# Nanobody mutations against a large polyvalent protein-associated domain

A tryptophan in a loop, flanked by helices, marks the binding site on this target, a sequence from a bacterial large polyvalent protein-associated domain-containing protein. The binder is a nanobody. All structures and binding outcomes here are computed, and none is measured.

Target sequence: MDEDIFGKKDNSFNYQMLSRLKQDCNYFLGNGNRSERSLWAGSVDGQIAEMKSLWEQFSEDEKPEWLTYEEILDYEKKMKQDELKEEDK

Starting nanobody: QVQLQESGGGLVQPGGSLRLSCAASGLGSIVVAMGWFRQAPGKEREFVAMISLVTDRTDYADSVKGRFTISRDNGKNTVYLQMDSLKPEDTAVYYCAAPDFSSFGVYPADAYTSWGQGTQVTVSS

The two are predicted to dock like this:
Amino acid sequence: MDEDIFGKKDNSFNYQMLSRLKQDCNYFLGNGNRSERSLWAGSVDGQIAEMKSLWEQFSEDEKPEWLTYEEILDYEKKMKQDELKEEDK
Amino acid sequence: QVQLQESGGGLVQPGGSLRLSCAASGLGSIVVAMGWFRQAPGKEREFVAMISLVTDRTDYADSVKGRFTISRDNGKNTVYLQMDSLKPEDTAVYYCAAPDFSSFGVYPADAYTSWGQGTQVTVSS
Repeated sequence: MDEDIFGKKDNSFNYQMLSRLKQDCNYFLGNGNRSERSLWAGSVDGQIAEMKSLWEQFSEDEKPEWLTYEEILDYEKKMKQDELKEEDK
Repeated sequence: QVQLQESGGGLVQPGGSLRLSCAASGLGSIVVAMGWFRQAPGKEREFVAMISLVTDRTDYADSVKGRFTISRDNGKNTVYLQMDSLKPEDTAVYYCAAPDFSSFGVYPADAYTSWGQGTQVTVSS
């Protein structure tokens, strides 16, 4: 009986997921025009929380070299920033 | 392809409780998240709750926070929605949904490609 649909994912899968979360953030900040519909988690707070939680699951020697925790904090700051008016054109 | 089946809907009085279940099946299926949505007559389908099967993070629509709780039982491939303090405004068909592993979309709702048939929840004053 193979009923382990909810089973624990491996590192290869988790790297793909984290990369996707990052890519969604880049789209949100760029051509996605800050639309939360472009985010996997459906909201800025949810997206950032998912990225932090998944990133922390990797052991120190398994952290992806293409995403640091500092970069996640930078995404959080940029994505929550709504006090500046910028041209959309 | 994951197959989803909801159960547990019914008629309750305001202030009552219901527990919905969403059983998942399908050999070889990979599921990264499960969501609950609801649709009242004449309205668009709206997000209710989600759980990440990768991180166990949960999220809720503001209208149900503090009253609804999503959880899962990995041994039974089942996700639950505990609904407490029910209001007439909660009356709707409730759907569980899961995204396809290979087709994450740009929009979270559009990433949900597997849907159950729905279960009716009616809160009658």

Numbering is sequential along each chain, without an antibody numbering scheme. Target residues are labelled as such, and all others belong to the binder. Each variant is built on and compared with the template, the best design so far.

Initially, CDR1 and the framework hold the target's N-terminal loop around F6, CDR2 meets the helix bearing target E50, and CDR3 reaches target F13 and R20. A33 and M50 rest against the tryptophan, target W40.

## S52V, T55M and Y107W

Carrying S52V, T55M and Y107W, the binder is predicted to bind worse than the template. In CDR2, S52 and T55 both hydrogen-bond to target E50, whereas Y107 in CDR3 only grazes the target. Valine and methionine lack hydroxyls, which may explain the loss, but the variant has no reliable pose.

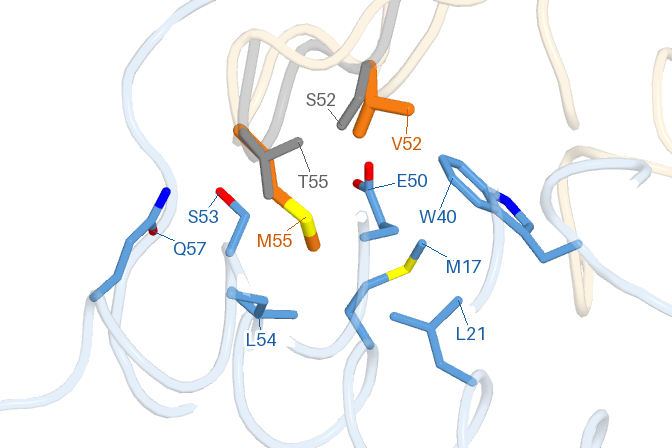
T55M and S52V laid onto the template's pose near target E50 and L54, with old side chains gray, new ones orange and target residues blue. Only one of the repeated predictions is pictured each time, with dashes for its possible hydrogen bonds; a bond that most other predictions lack is treated as absent in the text.

## L27V, S52P and L53I

With L27V, S52P and L53I, the modelled interaction is far weaker. In the template, L27 of CDR1 lies against target D2, and L53 of CDR2 against target F6. Proline removes the S52 hydroxyl and may distort CDR2, though the new pose is too uncertain to confirm this.

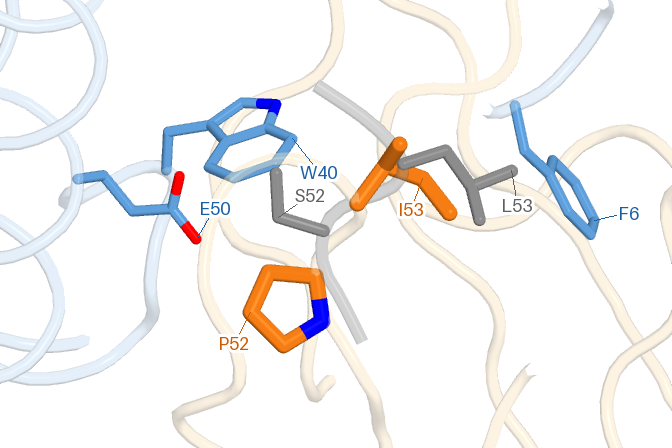
S52P and L53I with target F6, W40 and E50.

## G26N, D59W and G105W

G26N, D59W and G105W together appear to impair predicted binding. G26 (CDR1) and G105 (CDR3) only brush target I5 and R20, respectively, and D59 (CDR2) has no stable partner. No dependable pose emerges, so the contacts leave the decline unexplained.

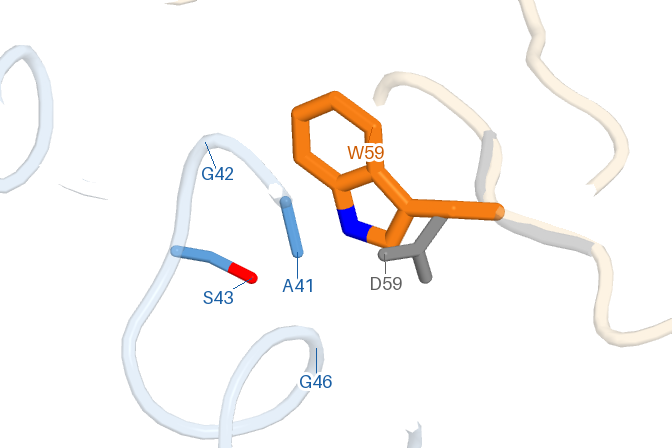
D59W laid onto the template's pose near target A41, G42 and S43.

## V32T and V106A

Relative to the template, the V32T and V106A variant is expected to bind better. In CDR1, T32 keeps valine's contact with target F13, adds packing against target M17 and W40, and hydrogen-bonds to that tryptophan. A106 in CDR3 gives up contact with target Y27. Threonine plausibly helps by adding a hydroxyl without adding bulk. Both mutations enter the template.

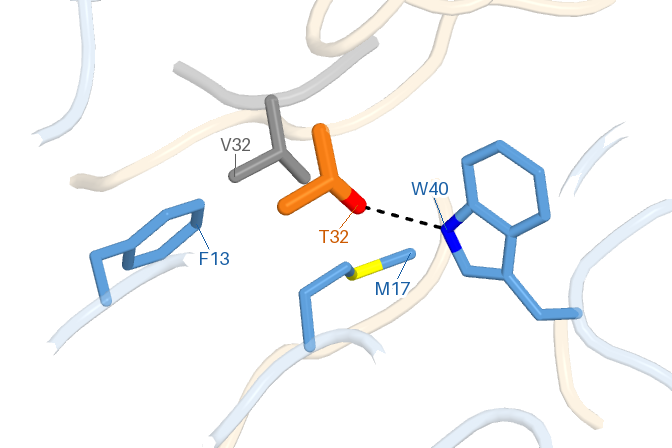
V32T with target F13, M17 and W40.

## G26V, I30K and V54W

For G26V, I30K and V54W, the computed verdict is much worse binding. In the template, I30 of CDR1 contacts target F13, and V54 of CDR2 sits against target M17 and L54. Charge and bulk may disrupt this nonpolar patch, but no trustworthy pose is available.

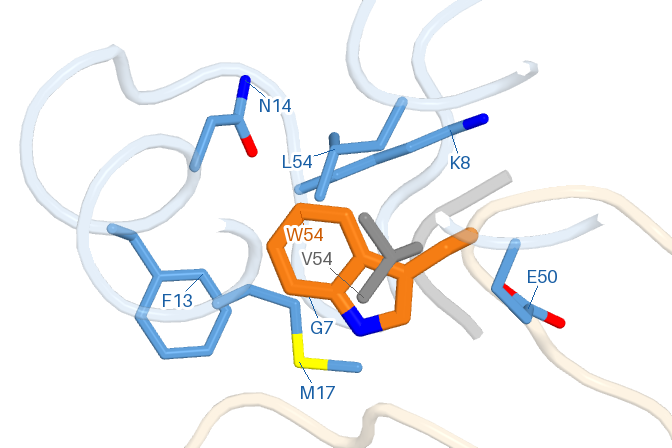
V54W with target F13, M17 and L54.

## F104R and P108R

Carrying F104R and P108R in CDR3, the binder is predicted to bind better. F104 has no consistent contact by this stage, whereas R104 lies along target S38 and L39. P108 only skims target S38, while R108 rests against target R37 and hydrogen-bonds to its backbone despite their shared charge. Arginine's reach may suit this loop edge, and both mutations are kept.

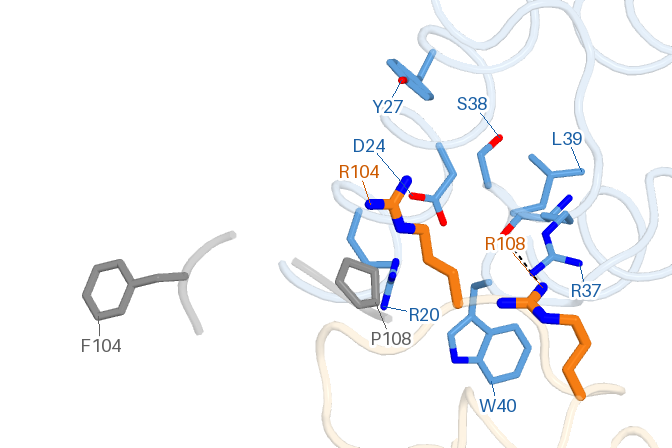
F104R and P108R near target R37, S38 and L39, with the old binder laid onto the new pose.

## V54I and R104F

With V54I and R104F, the computed interaction is much weaker. I54 keeps valine's contacts and adds target F13. F104 contacts target R20, D24 and S38, a polar setting that may suit a ring poorly. T32 also loses its hydrogen bond and packing with target W40.

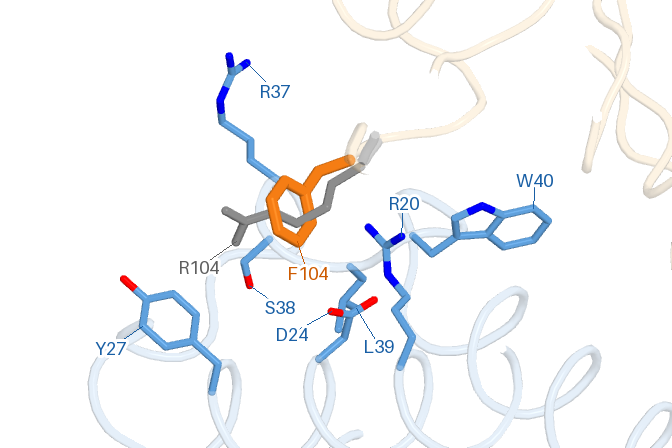
R104F with target R20, D24 and S38.

## G26P and F101L

G26P and F101L appear to weaken modelled binding. P26 gains contact with target E3 and I5. In CDR3, L101 keeps a backbone hydrogen bond to target R20 but loses phenylalanine's packing against target F13, Q16, M17 and R20. That lost coverage is a plausible cause, although the proline may contribute.

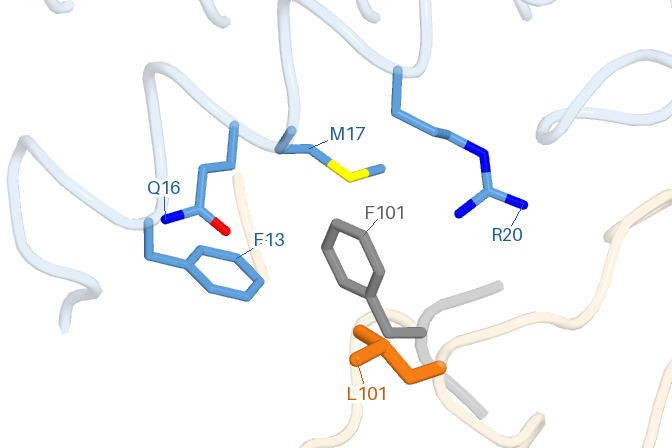
F101L with target F13, Q16, M17 and R20.

## I30S

Relative to the template, I30S is expected to bind better. Serine gives up the packing against target F13 and only brushes it and target K9. Nearby, the S29 backbone gains a hydrogen bond to target K9, and L27 shifts from target E3 to I5. The smaller side chain may let CDR1 settle more favorably. S30 is retained.

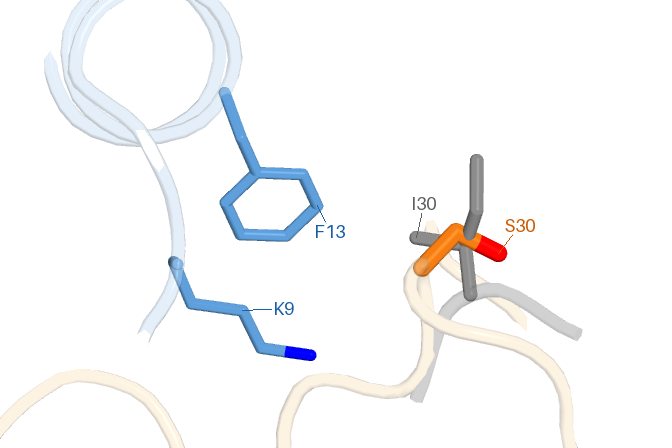
I30S with target K9 and F13.

## R57W, P99L and Y107N

For R57W, P99L and Y107N, the predicted verdict is improved binding. In CDR2, W57 gives up a salt bridge with target E50 and a hydrogen bond to the target G46 backbone, but extends its packing to target W40 and A41. L99 in CDR3 also reaches target W40, which proline does not. N107 trades contact with target S43 for a hydrogen bond to the target G42 backbone. Nonpolar enclosure of the target tryptophan may outweigh the lost bonds. All three are carried forward.

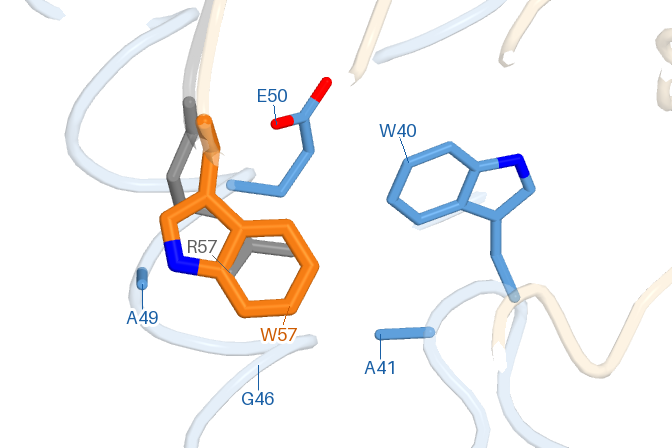
R57W with target W40, A41, G46, A49 and E50.

## R104F and N107Y

Carrying R104F and N107Y, the binder is predicted to bind far worse. F104 again lies against target R20 and D24, and Y107 loses the hydrogen bond to target G42. M50 and W57 both lose contact with target W40. This second decline with R104F suggests that arginine suits the position, despite nearby target R20, although the mutation is never tested alone.

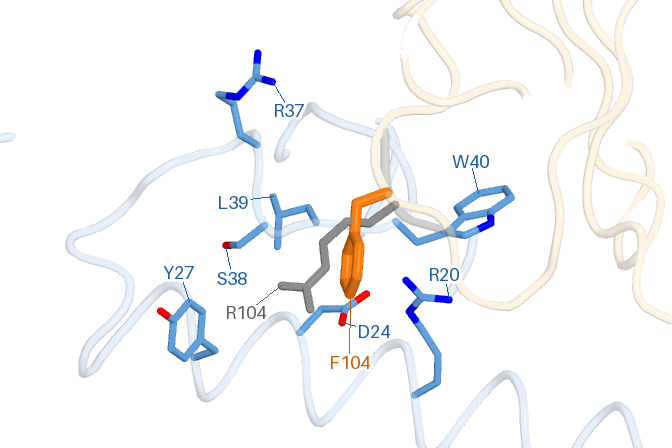
R104F with target R20, D24, S38 and L39.

## A33T and A106Y

With A33T and A106Y, the modelled interaction is weaker. Position 33 in CDR1 only grazes target W40 with either residue. Y106 keeps its backbone hydrogen bond to target W40 and adds packing there, but T32 and W57 lose theirs. The larger side chain may displace better-placed neighbors.

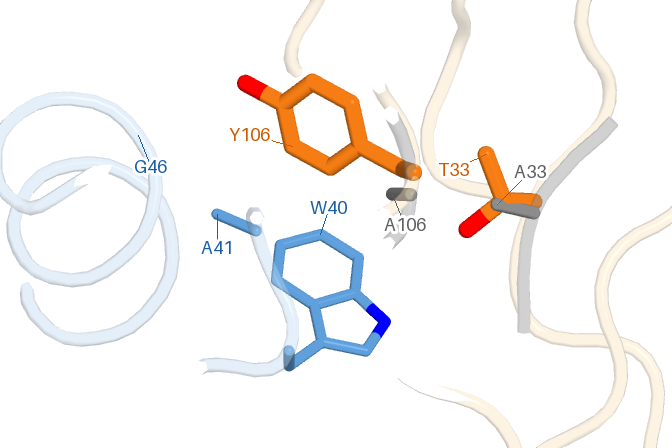
A106Y and A33T with target W40, A41 and G46.

## L27M, F101I and S103Y

L27M, F101I and S103Y appear to leave predicted binding about the same. M27 loses contact with target I5, which V2 and A24 pick up. Unlike the earlier leucine, I101 still covers target F13, Q16 and M17. Y103 in CDR3 preserves a backbone hydrogen bond to target R20. The template stays unchanged.

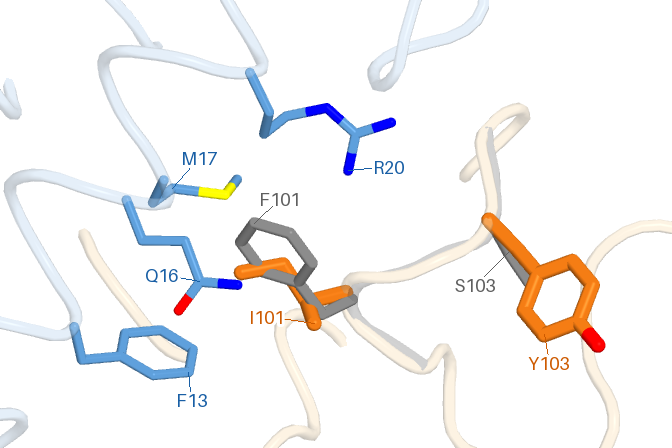
F101I and S103Y with target F13, Q16, M17 and R20.

## S52R and L53P

Relative to the template, the S52R and L53P variant is expected to bind far worse. R52 replaces the hydrogen bond to target E50 with a salt bridge and reaches target M17 and W40, while P53 still contacts target F6. However, V31, T32 and V54 lose contacts with target K9, F13 and M17, respectively. Arginine's bulk or proline's rigidity may unseat these loops.

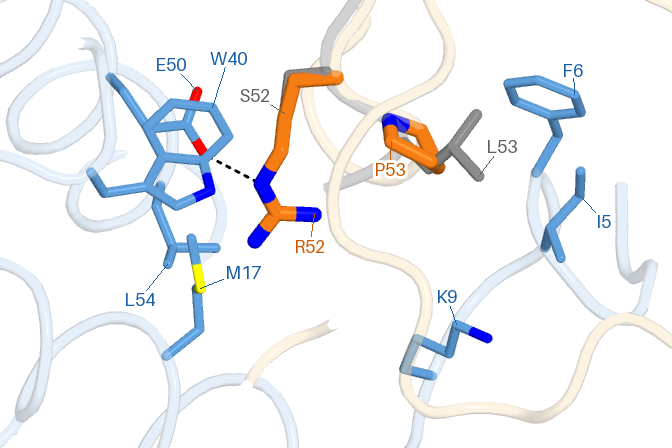
S52R and L53P with target F6, M17, W40 and E50.

## D110T

For D110T in CDR3, the computed verdict is essentially unchanged binding. The salt bridge with target R37 disappears, while R104 and R108 gain hydrogen bonds to the target backbone at S38 and R37. The bridge thus seems dispensable, though the template keeps D110.

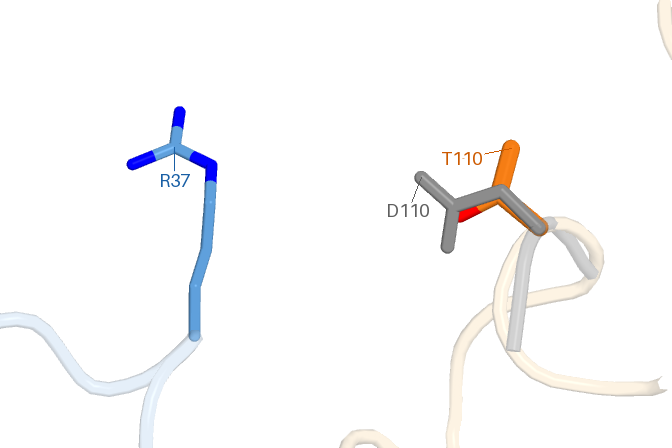
D110T with target R37.

## L27R and V54Q

Carrying L27R and V54Q, the binder is predicted to bind much like the template. R27 loses contact with target I5. Q54 exchanges target L54 for F13, keeps target M17 and hydrogen-bonds to target E50, so gains and losses may cancel. Neither mutation is adopted.

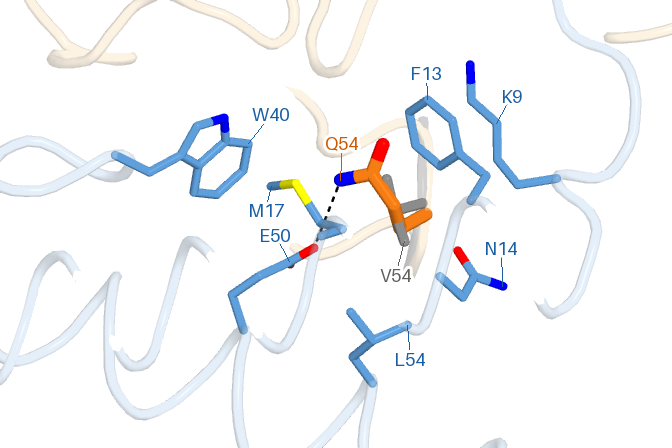
V54Q with target F13, M17, E50 and L54.

## Final design and target preferences

The best design carries I30S, V32T, R57W, P99L, F104R, V106A, Y107N and P108R. It is predicted to bind far better than the starting nanobody, with a confidently modelled interface.

Final nanobody: QVQLQESGGGLVQPGGSLRLSCAASGLGSSVTAMGWFRQAPGKEREFVAMISLVTDWTDYADSVKGRFTISRDNGKNTVYLQMDSLKPEDTAVYYCAALDFSSRGANRADAYTSWGQGTQVTVSS

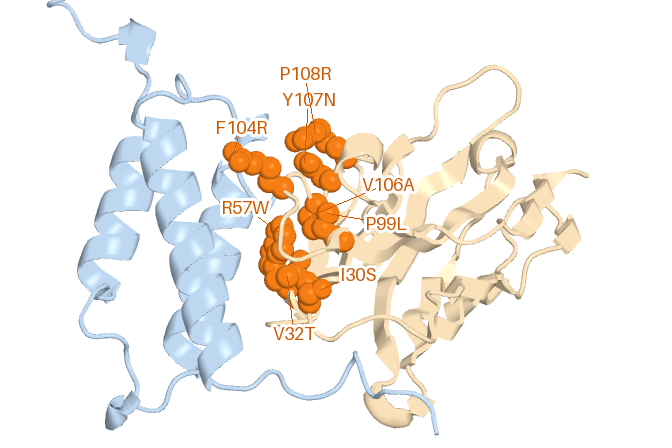
The final complex, with the target pale blue, the binder pale orange and side chains that differ from the start as orange spheres.

The predictions favor surrounding target W40 with nonpolar M50, W57 and L99, a hydrogen-bonding T32 and a small A106. They favor the hydroxyls of S52 and T55 facing target E50, and phenylalanine, or possibly isoleucine, at 101 over target F13, Q16 and M17. Target F6 stays held by A24, M34, L53 and V79. Along target R37 to G42, polar R104, N107 and R108 are preferred.

Serine is favored over isoleucine at 30, the only gain traced to a single mutation. Positions 27, 103 and 110 seem tolerant. The predictions discourage replacing G26 or S52, placing proline at 52 or 53, and placing aromatic rings at 54 or 104 to 107, although each of these cautions rests on combined mutations.